The target was the pre-16S rRNA-processing nuclease YqgF from an Armatimonadota bacterium, possibly just one domain of it: MKTPATALAIDPGNAKCGLAVVERDGKKVRLLHGEIVNTETLRQRLEELAQDFEFDQVILGNGTTFRAVHEIVLEALPGKAIIVVDERDTSILARERYWEYHPRRGWRRLLPSSLQVPPEPVDHYVALILAERALLPD

The binder was a nanobody, and it started out like this: QVQLQESGGGLVQAGGSLRLSCAASGTNFIFSLMGWYRQAPGKERELVAGITIFGSTKYADSVKSRFTISRDNAKNTVYLQMNSLKPEDTAVYYCAASNTATGPYDYWGQGTQVTVSS

Backbone model:
Amino acid sequence: MKTPATALAIDPGNAKCGLAVVERDGKKVRLLHGEIVNTETLRQRLEELAQDFEFDQVILGNGTTFRAVHEIVLEALPGKAIIVVDERDTSILARERYWEYHPRRGWRRLLPSSLQVPPEPVDHYVALILAERALLPD
Amino acid sequence: QVQLQESGGGLVQAGGSLRLSCAASGTNFIFSLMGWYRQAPGKERELVAGITIFGSTKYADSVKSRFTISRDNAKNTVYLQMNSLKPEDTAVYYCAASNTATGPYDYWGQGTQVTVSS
Repeated sequence: MKTPATALAIDPGNAKCGLAVVERDGKKVRLLHGEIVNTETLRQRLEELAQDFEFDQVILGNGTTFRAVHEIVLEALPGKAIIVVDERDTSILARERYWEYHPRRGWRRLLPSSLQVPPEPVDHYVALILAERALLPD
Repeated sequence: QVQLQESGGGLVQAGGSLRLSCAASGTNFIFSLMGWYRQAPGKERELVAGITIFGSTKYADSVKSRFTISRDNAKNTVYLQMNSLKPEDTAVYYCAASNTATGPYDYWGQGTQVTVSS
């Protein structure tokens, strides 16, 4: 691919959604912006993100509230393609990704990262994993 | 890489039934749209049936009430139940899929032959 592709990925949730604005550059996906938003204010936040970032597609996980979030995306971002991606095992991958961005210190270094719950929500890292599944081969 | 694999085609007498299946592999996509097209000798490829990720269906008028499309999202598989088959249903049937609900269909199977003898 000659130019990077920018996308918005969403980890749908009943109360909160994880958002990741990402850019594919060759074999890597870079996180340009990550946040967690209340689902009740998602529409407005998506409209604001569309003003701040240029992306041509929305990547959406198939979680339990995905139909409701899909409707919100259609309303907030008319004309954007919506790509649905399987989110099985994304929670584990997101926890591993959290620790890559927030290296463990002290006693936490003594345990495998897969056994440690991050001290803060990782929904936007779930969204990043979804983006990787959609934008990268295999 | 994404592969769509059809199965279930073959030779059947008029009035008979066949069930086609198409499984997607090599992908993390859950396709927003899956469907079946067919192409008879000397004719253009035509839509037979489509189904969205949410279960909404569309059929060609020529097959309505005789064919039923369904899908299993967990298996990323689409099915076509073909009943009361007629010789004019003879064609190569293609599985197709799209990441968007409106298309275009970007992914295609290689096709399976359905032959209905009179």

Let me walk you around the site, numbering each chain sequentially rather than by an antibody scheme. The target offered a strand running from A81 to V85, with loop residues N62 and D86 nearby, a helix carrying F66, R67 and H70, and another carrying R133 and A134. The nanobody's CDR1 lay along the strand, its CDR2 faced the F66 helix, and its CDR3 reached A81 and I83. Every structure here, and every gain or loss, was a computed estimate and not a measurement. Each step was compared with the working design, the best one up to that point.

We begin with I30V and N99S. In CDR1, I30 rested against the target's N62 and D86 and made a backbone hydrogen bond with V84, while N99 in CDR3 touched the target's I83. The pair was expected to hurt. The variant could not be placed reliably on the target. Both side chains became smaller, so lost packing was plausible, but either could have been responsible.

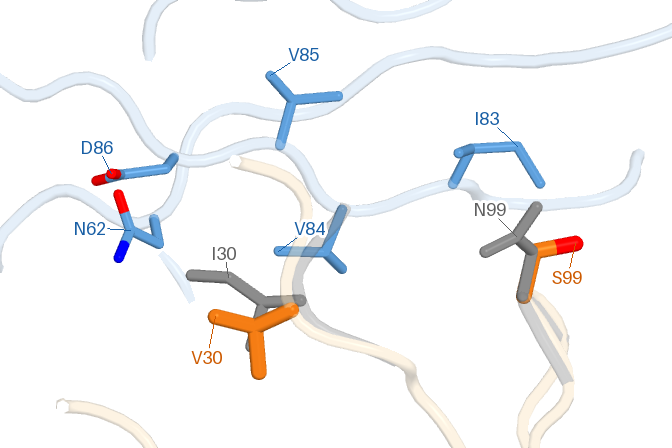
I30V and N99S overlaid on the earlier pose near target N62 and I83 to D86, with old side chains gray, new ones orange and target residues blue. Throughout, dashed lines are the polar contacts of just the one model drawn; the text follows the consensus of the predictions, so the two can differ.

Next came S32G, at a CDR1 serine that only grazed the target's I82 and V84. This was expected to hurt, and no dependable binding mode emerged. Such faint contacts hardly explained it; perhaps glycine left the loop too flexible.

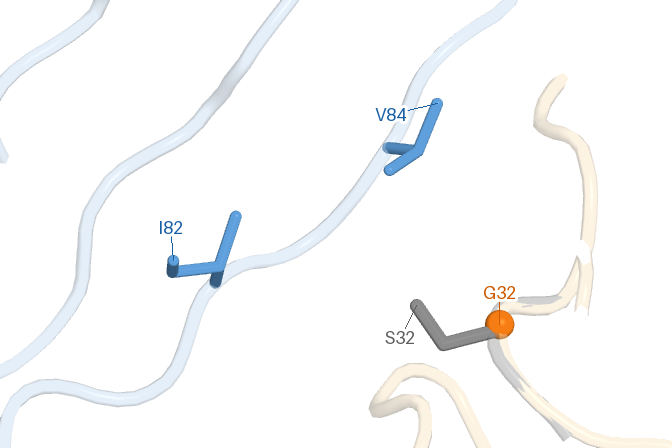
S32G overlaid on the earlier pose, beside target I82 and V84.

Step three was N99P, replacing the asparagine that leaned on the target's I83. It was expected to help, and it entered the working design. Proline touched the same residue. Its nonpolar ring may have suited an isoleucine neighbor, or it may have steadied CDR3 by restricting the backbone.

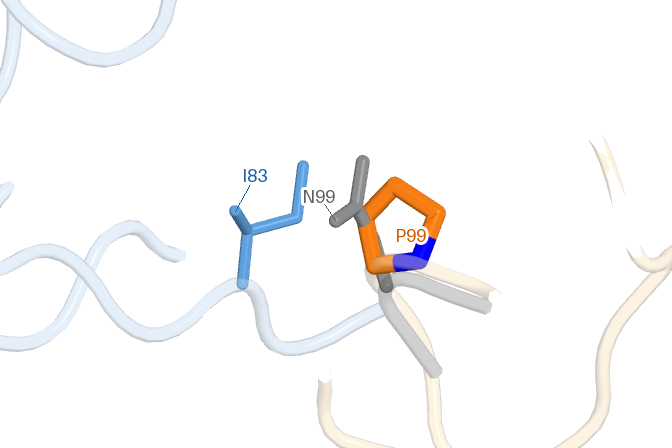
N99P beside target I83.

Then I30S came with F54G. I30 now lay against the target's N62, V84 and D86, and F54 in CDR2 covered F66, R67 and H70. Together they were expected to hurt badly. The model gave no trustworthy placement, probably because so much hydrophobic surface had been stripped from the two loops at once.

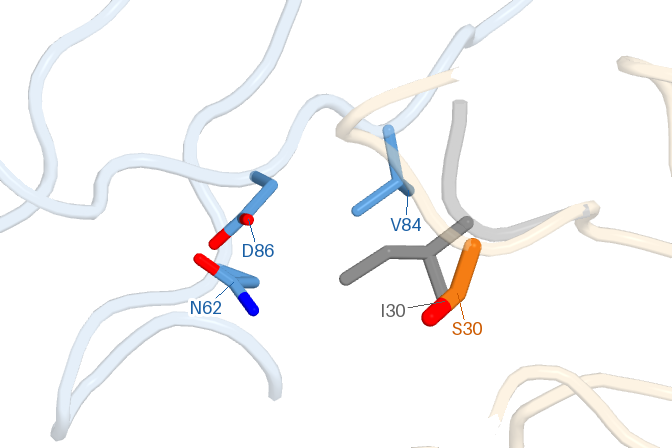
I30S overlaid on the earlier pose, near target N62, V84 and D86.

Step five combined N28M and D106S. N28 in CDR1 bonded backbone to backbone with the target's D86 and touched R133, whereas D106 in CDR3 had no lasting contact. The combination was expected to help, and both were carried forward. M28 kept those interactions and also settled against D86, while S106 stayed clear of the target. Methionine's longer reach was a tempting explanation, but removing the charge at 106 could also have mattered.

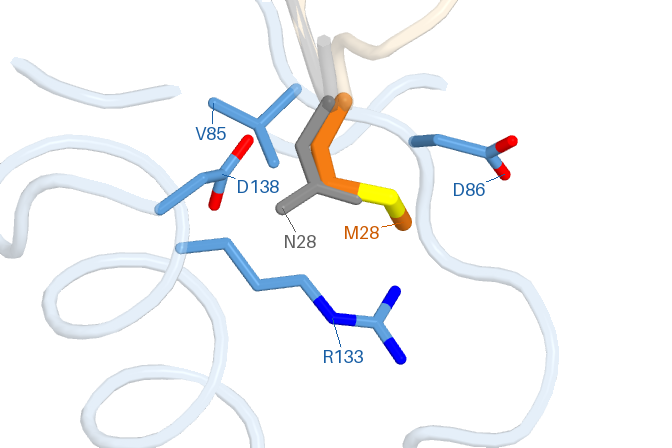
N28M among target V85, D86, R133 and D138.

Now consider M28I with P99F. The methionine lay against the target's D86 and R133, and the proline against I83. These were expected to hurt a great deal, and the complex became too uncertain to read. A branched side chain might have fitted poorly at 28, or an aromatic ring might have crowded 99.

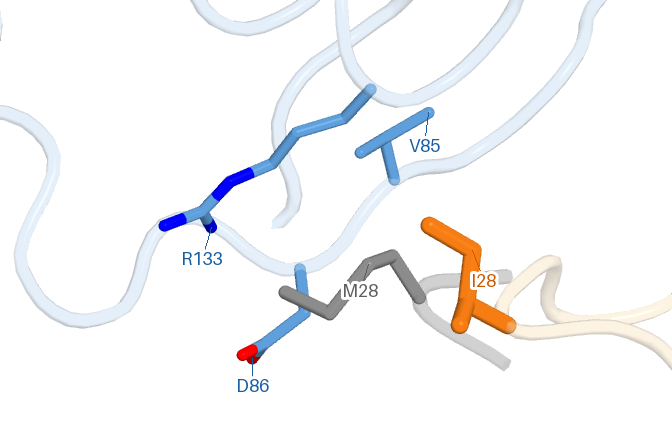
M28I near target V85, D86 and R133.

The same positions, with the same target neighbors, then received M28E and P99L. Again the pair was expected to hurt severely, with no reliable pose to inspect. Glutamate might have paired with the target's R133, but it would also have put negative charge beside D86. Giving up the proline was another possible cost.

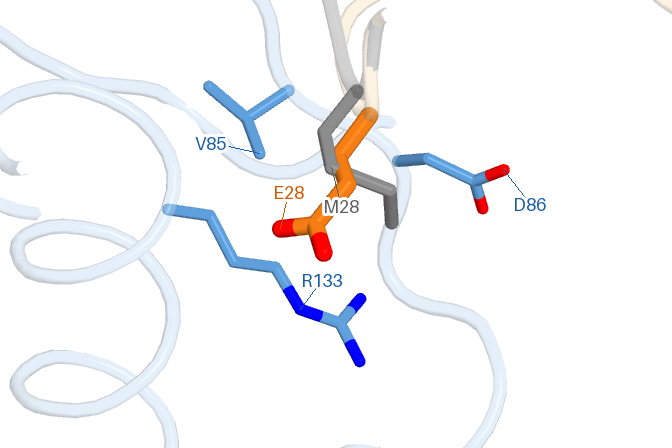
M28E overlaid on the earlier pose, near target V85, D86 and R133.

Step eight paired I30L with T100I. I30 sat among the target's N62, V84 and D86, while T100 in CDR3 by now just brushed A81, I82 and I83. This was expected to hurt substantially. No convincing arrangement was found, so the cause stayed open, though leucine's different branching could have spoiled a close fit.

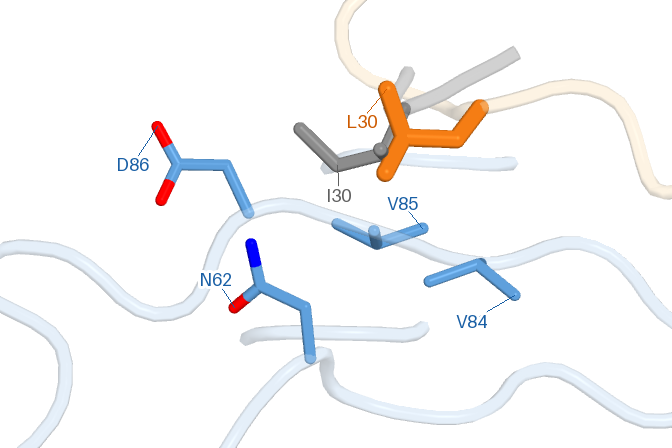
I30L near target N62, V84, V85 and D86.

I30L appeared again, this time with P99I, which replaced the proline on the target's I83. The two were expected to hurt, by a plain rather than a large margin. Here we could see contacts: I99 still touched I83, and L30 kept N62, V84 and the backbone bond but no longer reached D86. That suggested shape mattered at 30, although the proline's removal might have contributed.

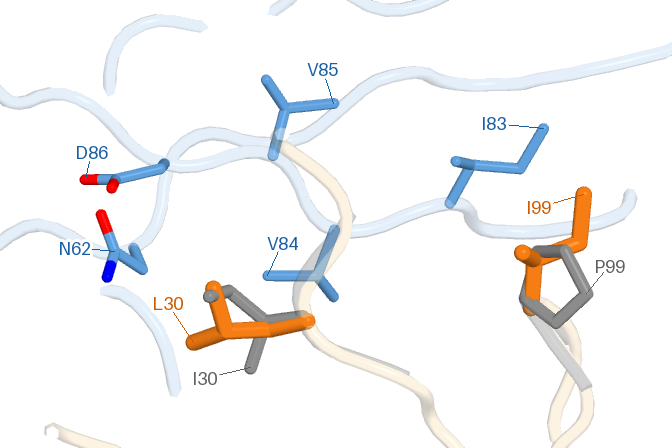
I30L and P99I with target N62 and I83 to D86.

Step ten was F29H alone. This CDR1 phenylalanine rested on the target's I83 and A134. The substitution was expected to hurt sharply, and the nanobody no longer had a well-defined position. Histidine kept a ring but brought polar nitrogens to a nonpolar patch, which likely offered them no good partners.

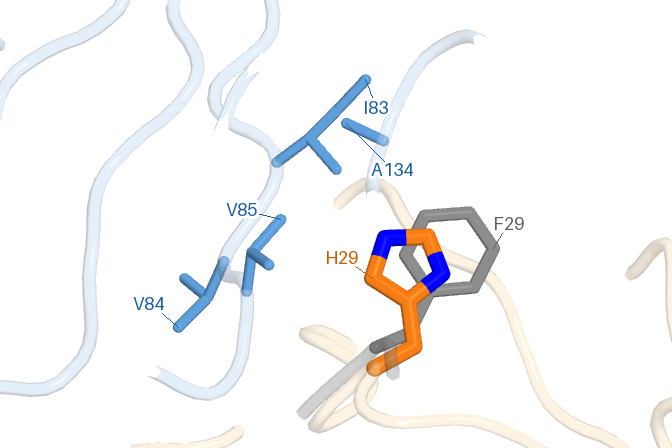
F29H near target I83, V84, V85 and A134.

Then came I30T and P99R, replacing the isoleucine by the target's N62, V84 and D86 and the proline by I83. They were expected to hurt considerably. And yet look at the contacts. T30 hydrogen-bonded to N62 and held on to V84, R99 touched I83 and bonded to the backbone of A134, and the binder's F29 gained the target's V85. Only the packing of residue 30 against N62 and D86 had gone. Apparently the new bonds did not repay the cost of putting polar groups there.

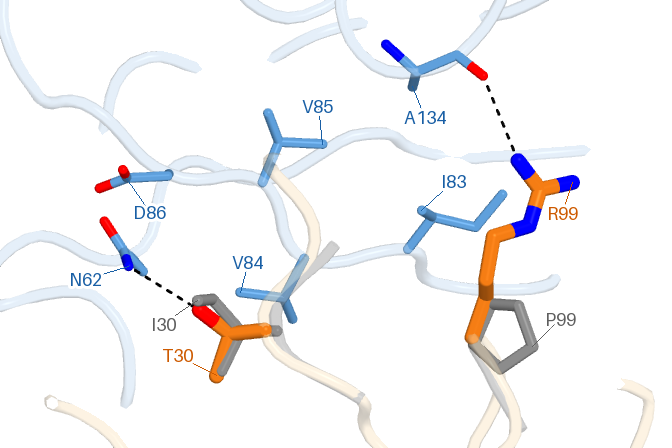
I30T and P99R with target N62, I83 to D86, and A134.

Step twelve brought I30F and S32R, one at the isoleucine spanning the target's N62, V84 and D86, the other at the serine skimming I82 and V84. These were expected to hurt heavily. The prediction settled on no credible complex, possibly because one or both larger side chains kept CDR1 away from the strand.

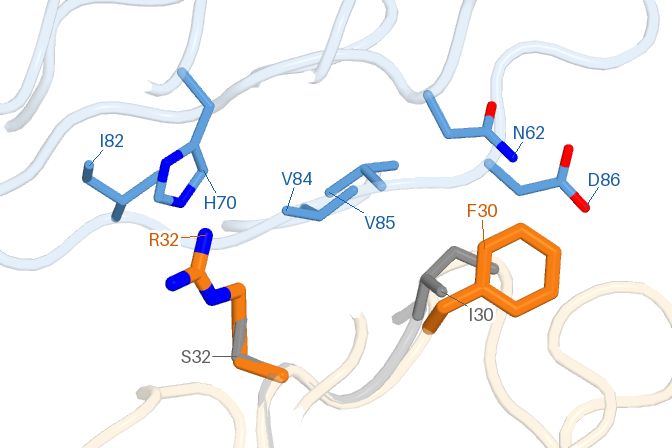
I30F and S32R overlaid on the earlier pose, near target N62, H70, I82 and V84 to D86.

Next, F29I and F54M replaced the phenylalanine on the target's I83 and A134 and the one on F66, R67 and H70. The pair was expected to help greatly, and both joined the working design. I29 and M54 kept the same neighbors, and the backbone of M54 added a hydrogen bond to R67. Isoleucine preserved the nonpolar character that histidine had lacked, and flexible methionine may have let CDR2 settle better against the helix. Neither was tried alone, so the credit could not be divided.

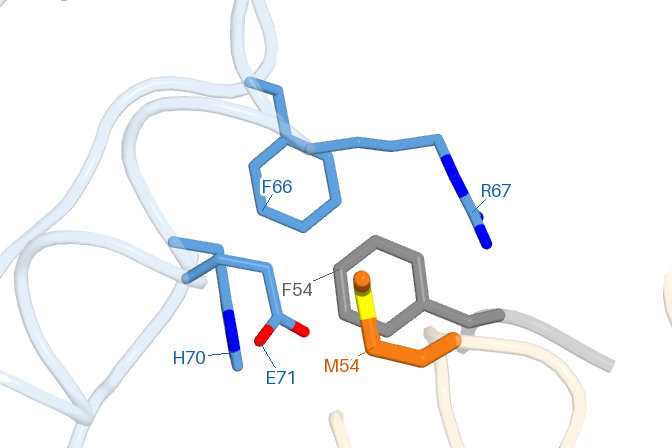
F54M beside target F66, R67, H70 and E71.

Step fourteen was M28N with M54Q, replacing the methionines that lay against the target's D86 and R133 and against its F66 helix. This was expected to hurt a lot, and the placement became unreliable. Both positions traded a thioether for a polar amide. Glutamine is about as long as methionine, so length alone at 54 seemed insufficient, though the return to asparagine at 28 clouded that reading.

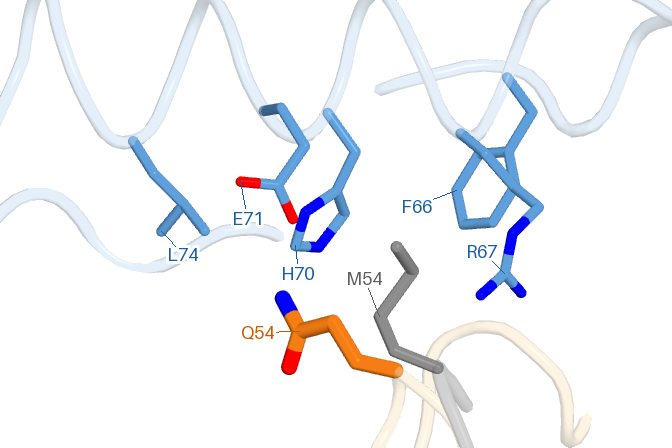
M54Q overlaid on the earlier pose, near target F66, R67, H70, E71 and L74.

G26I then altered a CDR1 glycine that made only glancing contact with the target's D138. It was expected to hurt markedly. I26 found no consistent partner, and the nanobody shifted on the target. Glycine can adopt backbone angles that branched residues resist, so the loop may have been distorted.

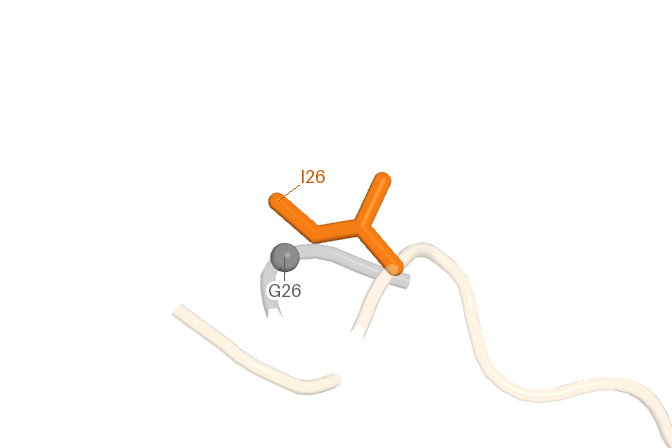
G26I, with no target residue near enough to draw.

Step sixteen combined I30F and M54Y, at the residues facing the target's N62, V84 and D86 and its F66, R67 and H70. The expectation was that they would hurt badly, and no secure pose was obtained. Phenylalanine may have been too bulky at 30. Position 54 had accommodated a ring before, so any trouble there might have come from tyrosine's hydroxyl or from losing methionine's fit.

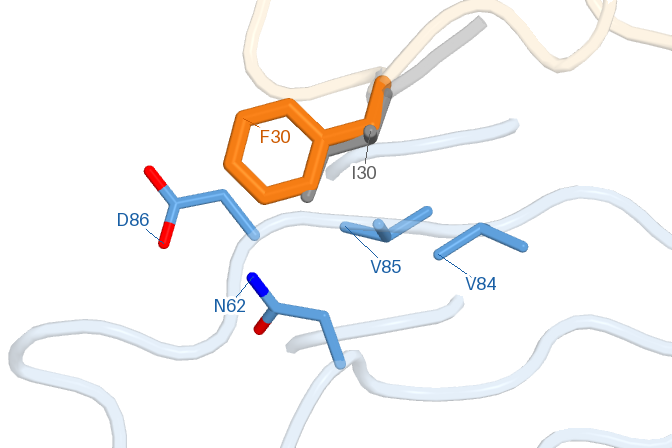
I30F near target N62, V84, V85 and D86.

I30T then returned on its own, replacing the isoleucine against the target's N62, V84 and D86. Even alone, it was expected to hurt a great deal. Threonine again hydrogen-bonded to N62 and kept its backbone bond and packing with V84, but lost D86. This isolated the position: isoleucine's fuller nonpolar surface seemed worth more than the added bond.

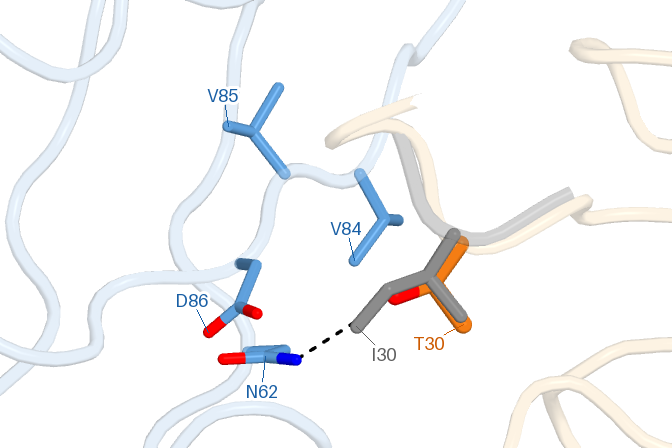
I30T near target N62, V84, V85 and D86.

G26T revisited the glycine at the fringe of the target's D138. It too was expected to hurt strongly. T26 made no persistent contact, so the interface offered little explanation. With a polar and a nonpolar branched residue both faring poorly, backbone shape was the likelier reason.

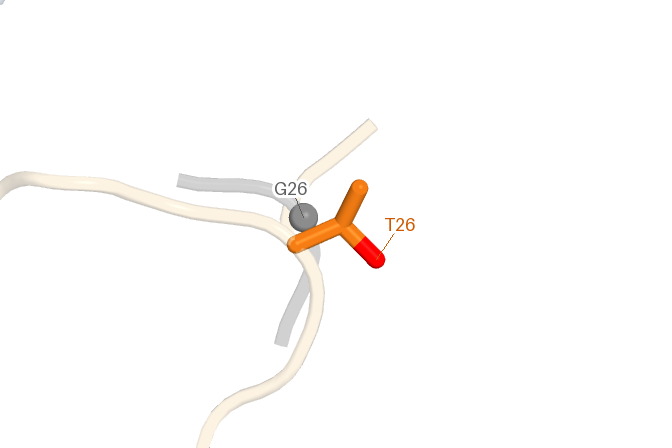
G26T, with no target residue near enough to draw.

The best design overall came from step thirteen and carried N28M, F29I, F54M, N99P and D106S. It was predicted to bind far better than the start, with a confidently modelled interface: QVQLQESGGGLVQAGGSLRLSCAASGTMIIFSLMGWYRQAPGKERELVAGITIMGSTKYADSVKSRFTISRDNAKNTVYLQMNSLKPEDTAVYYCAASPTATGPYSYWGQGTQVTVSS

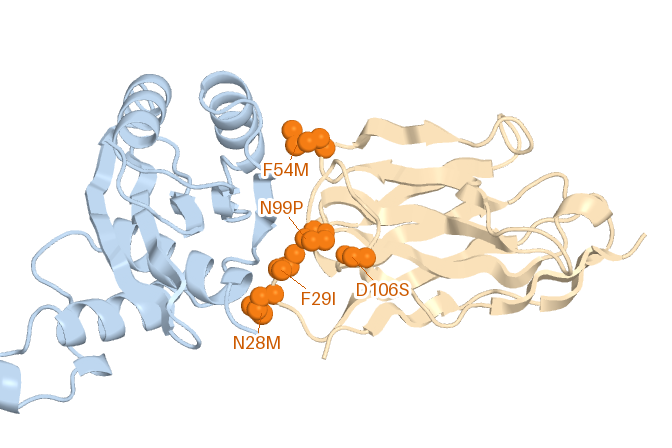
The final complex, target pale blue and binder pale orange, with side chains that differ from the start as orange spheres.

So what did this target want? The predictions favored an interface carried by binder positions 28, 29 and 30 in CDR1 and 53 and 54 in CDR2, with nonpolar side chains supporting backbone hydrogen bonds. They favored methionine at 28, against the target's D86 and R133, and a hydrophobic residue at 29, on I83 and A134. At 30 they favored isoleucine beside N62, V84 and D86, since every variant that replaced it fared worse. I53, never varied, covered the target's F66 and V84, and methionine at 54 lay along F66, R67 and H70. Remember that M28, I29 and M54 each arrived with another substitution.

Around that core, the predictions favored keeping G26 and S32 and having proline at 99. They argued against histidine at 29, against branched residues at 26, and against giving up well-fitted hydrophobic packing at 30 for a side-chain hydrogen bond.